The target here was a TusA-family sulfurtransferase from an Actinomycetota bacterium, or possibly one domain of it. The site chosen on it poses a mixed chemical problem. Its helices present greasy side chains, among them valine, isoleucine, tryptophan and methionine, interspersed with amides, acids and arginines. A binder has to bury the first group without leaving the second unpaired. The candidate was an 84-residue minibinder that met this surface with its third and fourth helices. Everything reported below, shapes and outcomes alike, was computed from predicted structures and judged at the binding interface; nothing was measured, and whether any of these designs really binds is unknown.

Target sequence: MSQSSEAEEVVIDARGLVCPHPVIALAQAANRAEPGSRLVLLADDPVATTDVPAWCRMREAQLLEVDRRPDHWRFVVSTTRPEGR
Starting binder sequence: PEELMRRLMRASAAERRRIAERLSLRELSVYIDRFLDEYDEAEERAQRGEDPRRFRRIKRQTELIVATFLAENRRRAAAAAANQ

Folding the sequences together gives this model.
């Protein structure tokens, strides 16, 4: 039994997409995921490094990790249930 | 609320920025989600061959709206960081 590891992890591959599409993809995934799920966004547009934290602040989501990889950034975000849904 | 969404769908770049400046961070997020709902619905209809011109317009305007709202959020965050 892996109760502590059963939080859903959703990978959103937005490499090759430019602003605002990585955040659009992240927002859509956040709206469909169970609250508390980990959303892993992959993006190579440098604007994502400012857009993702801004979106997290606006949405009141937790930005858990920002990892720079050789050809992209990896963002790990945990969310709450979206308002108005 | 629906009136503002209709206004945003027809807005110039300057009007989008002016509207974004007056919204709270919470409202910016709520409207983004509402436009993404419209985007998803329009895309589904277009995939069935229904209203493909409407989808292209909604897609373009939603992209502009989201970009504008994110830019406003970035400006607010930069201002907050500068005051630390």

Each trial altered the incumbent, meaning the best design up to that point. Residues are numbered along each chain.

Trial 1 combined p.Arg34Tyr and p.Asp40Asn, both on the binder's helix 3. Per the model, the pair probably enhanced recognition of the target, and it became the incumbent. Position 34 had no steady contact with the target before or after. At position 40, aspartate had hydrogen-bonded to the target's Gln28, and asparagine did the same. An uncharged amide is a natural partner for another amide, which may have helped, but the contacts themselves did not account for the gain.

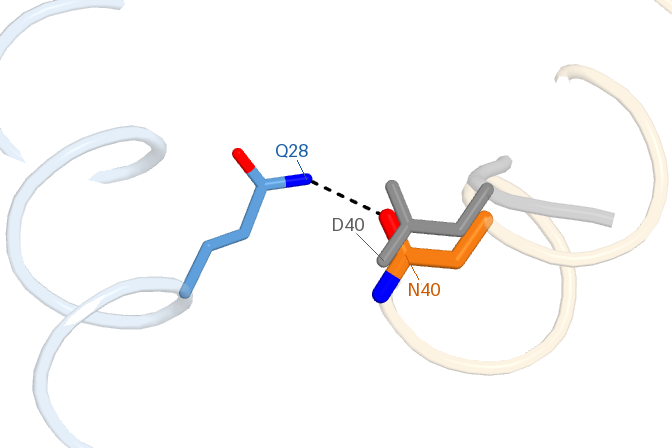
Close-up of p.Asp40Asn, with the old side chain in gray, the new one in orange and the target's Gln28 in blue. These views use one predicted model apiece and draw its polar contacts as dashes; the text goes by what most predictions agree on, which may be fewer bonds.

Trial 2 brought together p.Arg26Lys and p.Leu36Met on helix 3 with p.Phe69Tyr on helix 4. Once these were made, the predicted interaction with the target was undermined, and the incumbent stayed. Met36 reached more of the target than Leu36 had, covering Ala27 and Gln28 as well as Ile24. Arg26 and Phe69 had only grazed Glu60 and Met58, and their replacements lost even that. Elsewhere, binder Asp33 gained a salt bridge with Arg59 and Tyr39 gained packing on Ile24 and Gln28. Against this, Leu28 came away from Met58, Leu70 from Trp55, and Glu63 lost its hydrogen bond to His21. The lost apolar burial may have outweighed the gains, though the three substitutions cannot be separated.

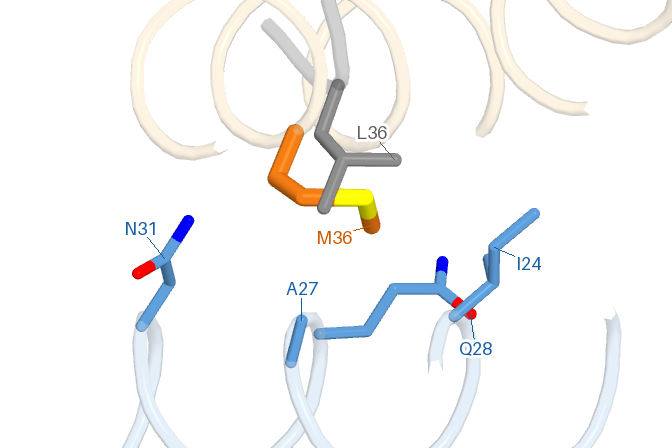
Close-up of p.Leu36Met beside the target's Ile24, Ala27, Gln28 and Asn31.

Trial 3 joined p.Leu28Met and p.Ser29Gly on helix 3 to p.Arg74Lys on helix 4. Against the target, this variant was predicted to perform far better than the incumbent, and it took over that role. Met28 kept the packing on Met58 that Leu28 had supplied, while Gly29, with no side chain to offer, only skimmed that residue. Arg74 had packed on Thr50 and formed a salt bridge with Asp51. Lys74 kept both, packed on Asp51 too, and added a hydrogen bond to Thr50. Asn73 lost its packing on Met58. The clearest new contacts were the lysine's, so keeping a positive charge beside Asp51 while also engaging Thr50 may have contributed, but no variant isolated it.

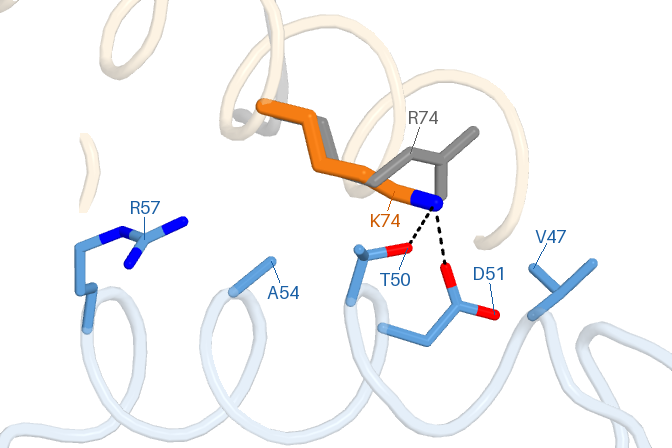
Close-up of p.Arg74Lys among the target's Val47, Thr50, Asp51, Ala54 and Arg57.

Trial 4 paired p.Leu36Ala with p.Asn40Ser, both on helix 3. In this variant the binder's predicted hold on the target was about unchanged, and the incumbent was retained. Ala36, though much smaller, still packed on Ala27 and Gln28 as the leucine had, and Ser40 still hydrogen-bonded to Gln28. Around them, Asp33 gained a backbone hydrogen bond to Asn31, and Asp37 both packed on and hydrogen-bonded to that residue, while Leu70 lost contact with Trp55. The new polar contacts may have offset the lost apolar one.

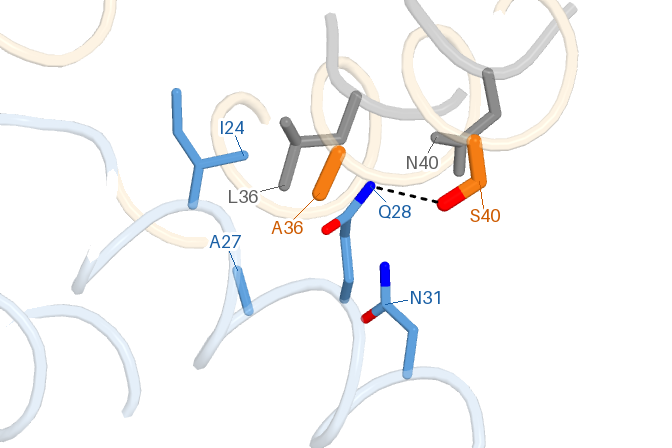
Close-up of p.Leu36Ala and p.Asn40Ser near the target's Ile24, Ala27, Gln28 and Asn31.

Trial 5 tested p.Arg26His and p.Asp33Glu on helix 3. One would expect this variant to bind the target about as tightly as the incumbent, which was kept. Arg26 had merely grazed Met58 and Glu60, and His26 held nothing steadily. Position 33 mattered more to the contact pattern: aspartate had hydrogen-bonded to Asn31, and glutamate did so too. The two acids share charge and polarity, which probably explains why the exchange was tolerated.

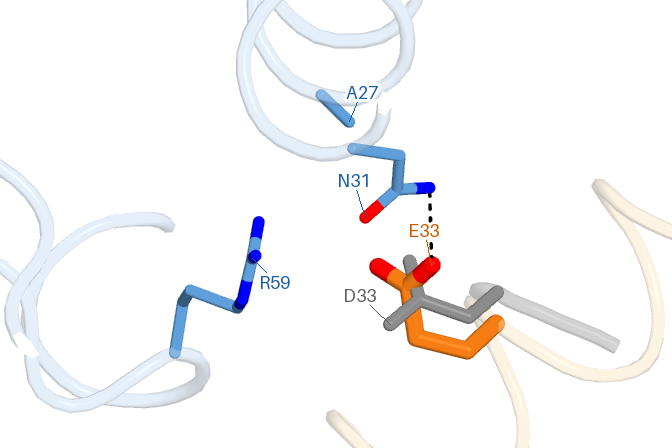
Close-up of p.Asp33Glu by the target's Ala27, Asn31 and Arg59.

Trial 6 introduced p.Leu25Gln and p.Ile32Ala, again on helix 3. According to the structural model, binding to the target was left roughly unaffected, and the incumbent stood. Leu25 had packed on Met58; Gln25 packed on Met58 and Arg57 and hydrogen-bonded to the backbone of Arg57. Ile32 had also packed on Met58, and Ala32 no longer reached it. Asn73 gained packing on Arg57 and Met58 but gave up its hydrogen bond to the backbone of Ala54, and Val66 lost Ile24. New polar and packing contacts may have compensated for the smaller side chain at 32.

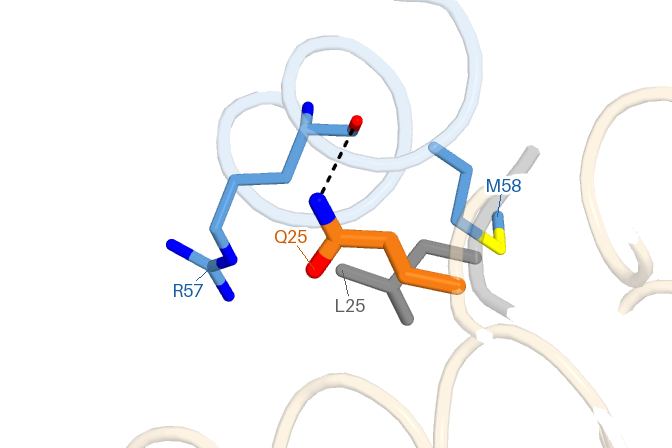
Close-up of p.Leu25Gln at the target's Arg57 and Met58.

Trial 7 combined p.Asp33Met on helix 3 with p.Lys74Glu on helix 4. Per the model, the pair probably impaired recognition of the target severely, so it was set aside. Met33 packed on Arg59 but lost the aspartate's hydrogen bond to Asn31. Lys74 had hydrogen-bonded to Thr50 and paired with Asp51; Glu74 kept only packing on Thr50. A negative side chain placed near Asp51 faces like charge, a likely part of the damage, although the change at 33 may have shared in it.

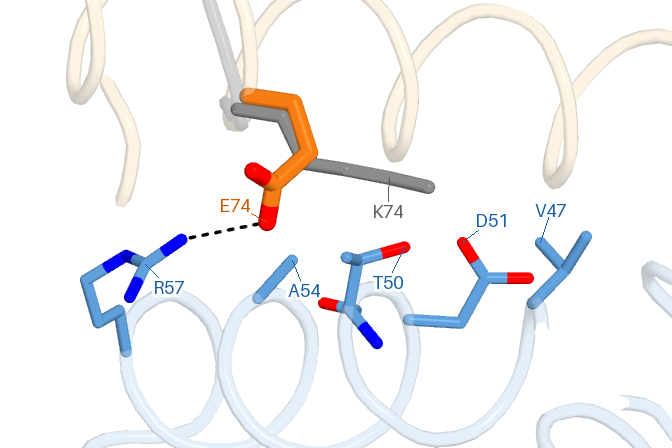
Close-up of p.Lys74Glu with the target's Val47, Thr50, Asp51, Ala54 and Arg57.

Trial 8 made p.Val66Ile and p.Leu70Thr, both on helix 4. With them in place, the predicted interaction with the target was heavily undermined, and the incumbent remained. Val66 had packed on Pro20 and Ile24; Ile66 kept only Ile24. Leu70 had covered Val23, Asp51, Ala54, Trp55 and Met58, and Thr70 touched Asp51 alone. Glu63 lost its packing on His21. Leu36 gained packing on Asn31, Tyr39 gained a hydrogen bond to Gln28, and Asn40 exchanged its bond to Gln28 for one to Asn31. Threonine is smaller and more polar than leucine, so lost apolar burial is the likeliest reason.

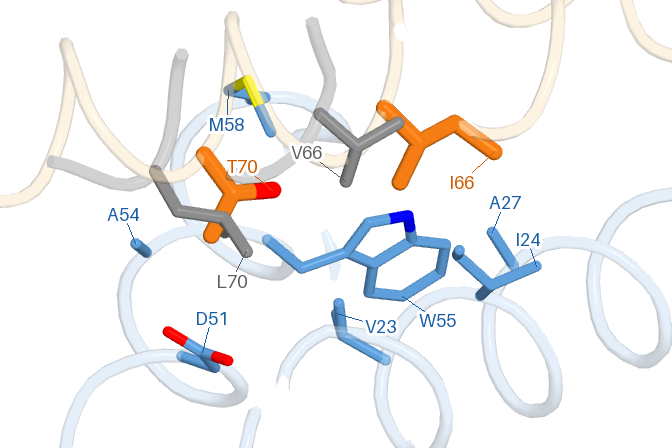
Close-up of p.Leu70Thr and p.Val66Ile around the target's Val23, Ile24, Ala27, Asp51, Ala54, Trp55 and Met58.

Trial 9 put p.Val66Gly, p.Leu70Ile and p.Lys74Met together on helix 4. Against the target, this variant was predicted to perform far worse than the incumbent, which was kept. The positions had supplied, respectively, packing on Pro20 and Ile24, the broad apolar contact around Val23 and Trp55, and the polar link to Thr50 and Asp51. The model could not place the variant reliably, so its replacement contacts cannot be read. Glycine removes a side chain and methionine a charge, and either loss could have contributed.

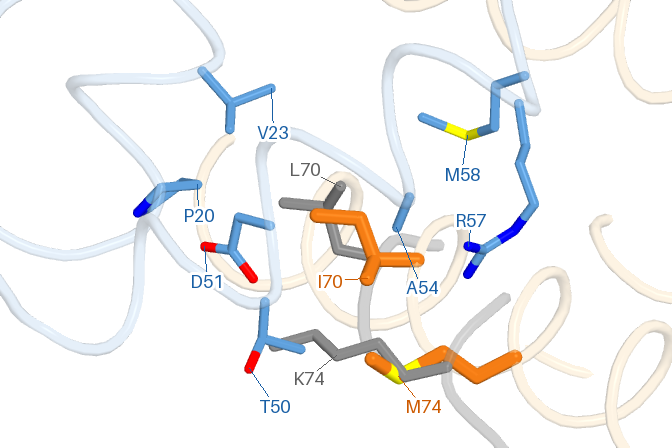
Close-up of p.Leu70Ile and p.Lys74Met near the target's Pro20, Val23, Thr50, Asp51, Ala54, Arg57 and Met58.

Trial 10 joined p.Gly29Ser on helix 3 with p.Glu63Gln and p.Leu70Val on helix 4. In this variant the binder's predicted hold on the target was much weaker, and the incumbent was not displaced. Ser29 hydrogen-bonded to Arg59 through both backbone and side chain, where Gly29 had only brushed Met58. Gln63 packed on Ile24 but lost the glutamate's packing on Pro20 and His21 and its hydrogen bond to His21. Val70 retained Val23 and Asp51 but not Ala54, Trp55 or Met58. Phe69 gained packing on Met58 and Glu43 a salt bridge with Arg32, while Leu25 lost Met58 and Asn73 its bond to the backbone of Ala54. Valine's smaller size may explain the narrower contact at 70.

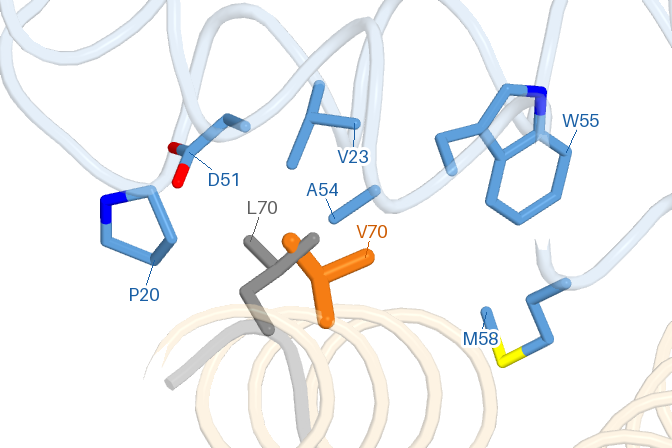
Close-up of p.Leu70Val by the target's Pro20, Val23, Asp51, Ala54, Trp55 and Met58.

Trial 11 paired p.Leu25Ile on helix 3 with p.Asn73Thr on helix 4. One would expect this variant to bind the target more tightly than the previous best, and it became the incumbent. Ile25 packed on Arg57 as well as Met58, the leucine's only partner. Thr73 kept the packing on Ala54 but lost asparagine's hydrogen bonds to Arg57 and to the backbone of Ala54. Met28 also stopped packing on Met58. With more contacts lost than gained, the listed interactions did not explain the improvement, and neither substitution can claim it.

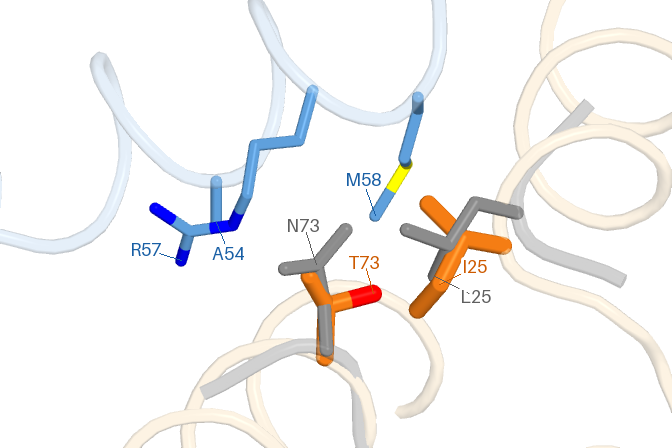
Close-up of p.Asn73Thr and p.Leu25Ile at the target's Ala54, Arg57 and Met58.

Trial 12 tested p.Tyr39Glu on helix 3 with p.Lys59His and p.Leu70Met on helix 4. According to the structural model, binding to the target decreased, and the incumbent stayed. Tyr39 had just brushed Gln28, whereas Glu39 hydrogen-bonded to it. Lys59 had grazed His21, and His59 had no steady contact. Met70 packed on the same residues as Leu70: Val23, Asp51, Trp55 and Met58. These contacts offered no clear reason for the loss.

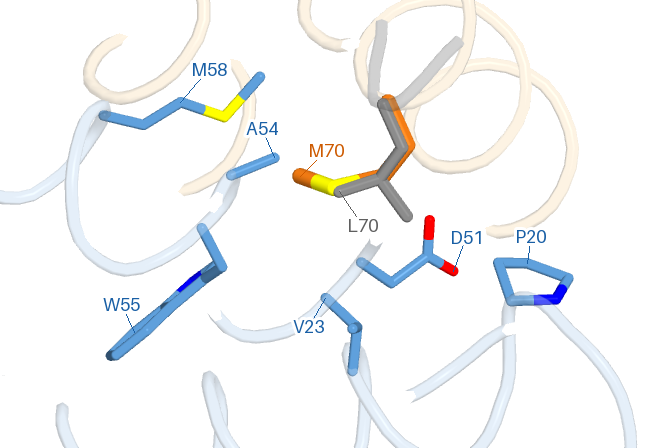
Close-up of p.Leu70Met among the target's Pro20, Val23, Asp51, Ala54, Trp55 and Met58.

Trial 13 placed p.Val66Lys, p.Phe69Ser and p.Leu70Ala together on helix 4. Per the model, the trio probably impaired recognition of the target severely, and the incumbent was untouched. Val66 had packed on Pro20 and Ile24, Leu70 on Val23, Asp51, Trp55 and Met58, and Phe69 had grazed Met58. No trustworthy placement emerged for the variant. A charged lysine and two small residues in place of three apolar side chains would be expected to weaken apolar burial.

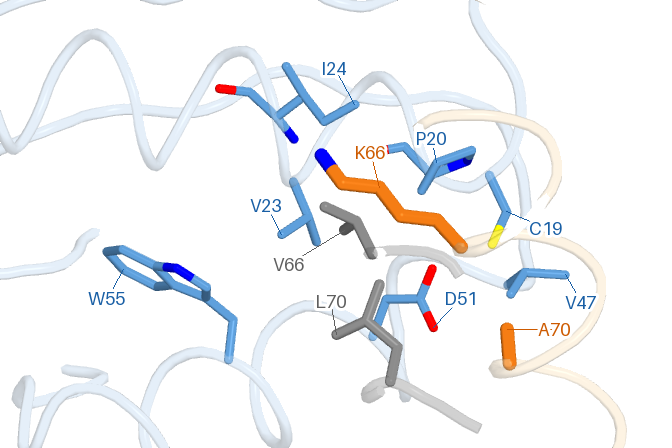
Close-up of p.Leu70Ala and p.Val66Lys, laid onto the earlier design's pose, near the target's Cys19, Pro20, Val23, Ile24, Val47, Asp51 and Trp55.

Trial 14 combined p.Glu63Gln and p.Leu70Thr on helix 4. After these substitutions, the predicted interaction with the target was undermined, and the incumbent held. Gln63 packed on Ile24 in place of glutamate's contacts with Pro20 and His21, including the hydrogen bond to His21. Thr70 again kept only Asp51. Val66 lost Pro20 and Asn40 its bond to Gln28, despite new packing by Met28 on Met58 and by Leu36 on Asn31, and a hydrogen bond from Asp37 to Asn31. The reduced apolar contact at 70 was a probable contributor.

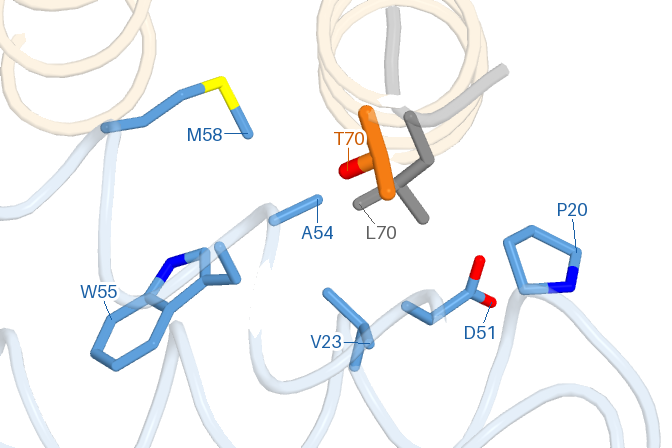
Close-up of p.Leu70Thr by the target's Pro20, Val23, Asp51, Ala54, Trp55 and Met58.

Trial 15 joined p.Asp33Tyr on helix 3 to p.Phe69Val on helix 4. Against the target, the variant was predicted to perform worse than the incumbent, which was retained. In the incumbent, Asp33 hydrogen-bonded to Asn31 and both packed on and formed a salt bridge with Arg59. Tyr33 only packed on Asn31. Val69 and Met28 both gained packing on Met58, evidently without making up the difference. Losing the negative charge opposite Arg59 is a plausible cause.

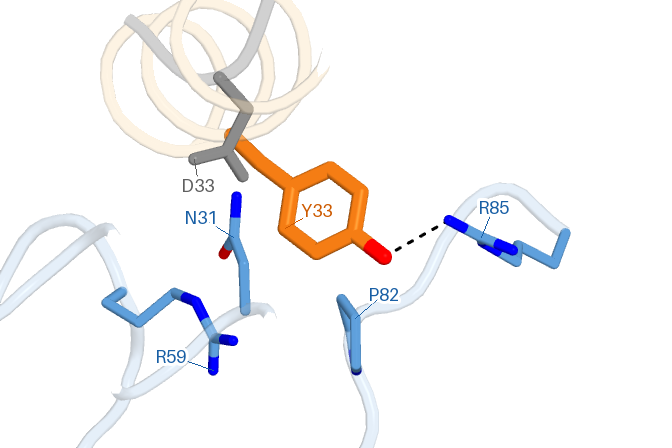
Close-up of p.Asp33Tyr near the target's Asn31, Arg59, Pro82 and Arg85.

Trial 16 made p.Tyr39His on helix 3 and p.Val66Arg on helix 4. In this variant the binder's predicted hold on the target was much weaker, and the incumbent was kept. Tyr39 had barely met Gln28, while Val66 had packed on Pro20 and Ile24. The new pose was too uncertain to read. A large charged side chain suits that apolar pair poorly, which makes position 66 the likelier source of trouble.

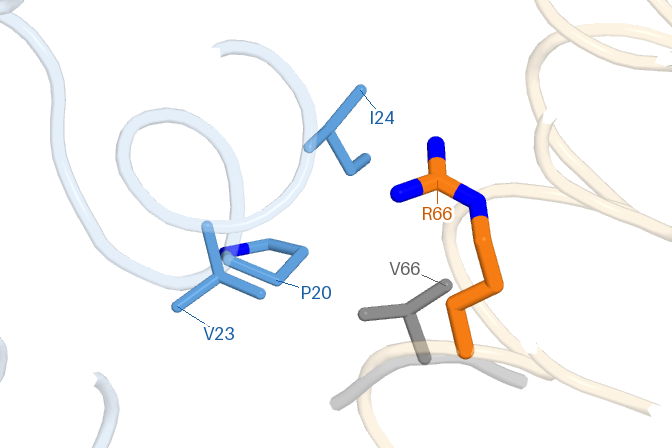
Close-up of p.Val66Arg, laid onto the earlier design's pose, by the target's Pro20, Val23 and Ile24.

The overall best was therefore the design from trial 11, predicted to be far better than the starting binder. It carried the substitutions of trials 1, 3 and 11.

Final binder sequence: PEELMRRLMRASAAERRRIAERLSIREMGVYIDYFLDEYNEAEERAQRGEDPRRFRRIKRQTELIVATFLAETKRRAAAAAANQ

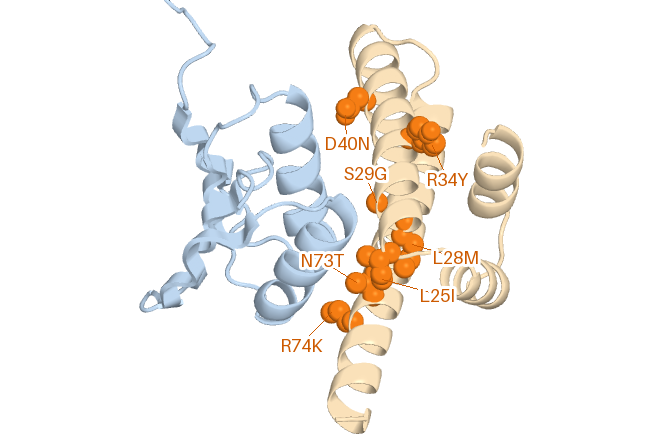
The whole final complex, with the target in pale blue, the binder in pale orange and the side chains that differ from the start as orange spheres.

For this target, the predictions favored a compact apolar core on helix 4 of the binder. Leu70 sat at its center, against Val23, Trp55 and Met58. Threonine, valine, isoleucine, alanine and methionine there all appeared in weaker variants, though always with other substitutions. Val66, against Pro20 and Ile24, looked similarly demanding: glycine, lysine, arginine and even isoleucine came with large losses, again never alone.

Around that core, charge had to match. Position 74 favored a positive side chain facing Asp51, and lysine also bonded to Thr50; glutamate and methionine both featured in much weaker variants. Position 33 favored an acid near Asn31 and Arg59. Glutamate was tolerated there, while methionine and tyrosine accompanied losses. Glu63 served His21, and glutamine in its place appeared only in weaker designs, both also altered at 70.

Helix 3 was more forgiving. Position 40 needed a small polar side chain for Gln28, with asparagine or serine serving. Position 36 accepted leucine or alanine, and position 32 could shrink to alanine when glutamine stood at 25. Isoleucine at 25 and threonine at 73 came with a gain as a pair, for reasons the contacts leave open. The predictions favor leaving Leu70 and Val66 alone, keeping charges opposite Asp51 and Arg59, and exploring helix 3, ideally one substitution at a time.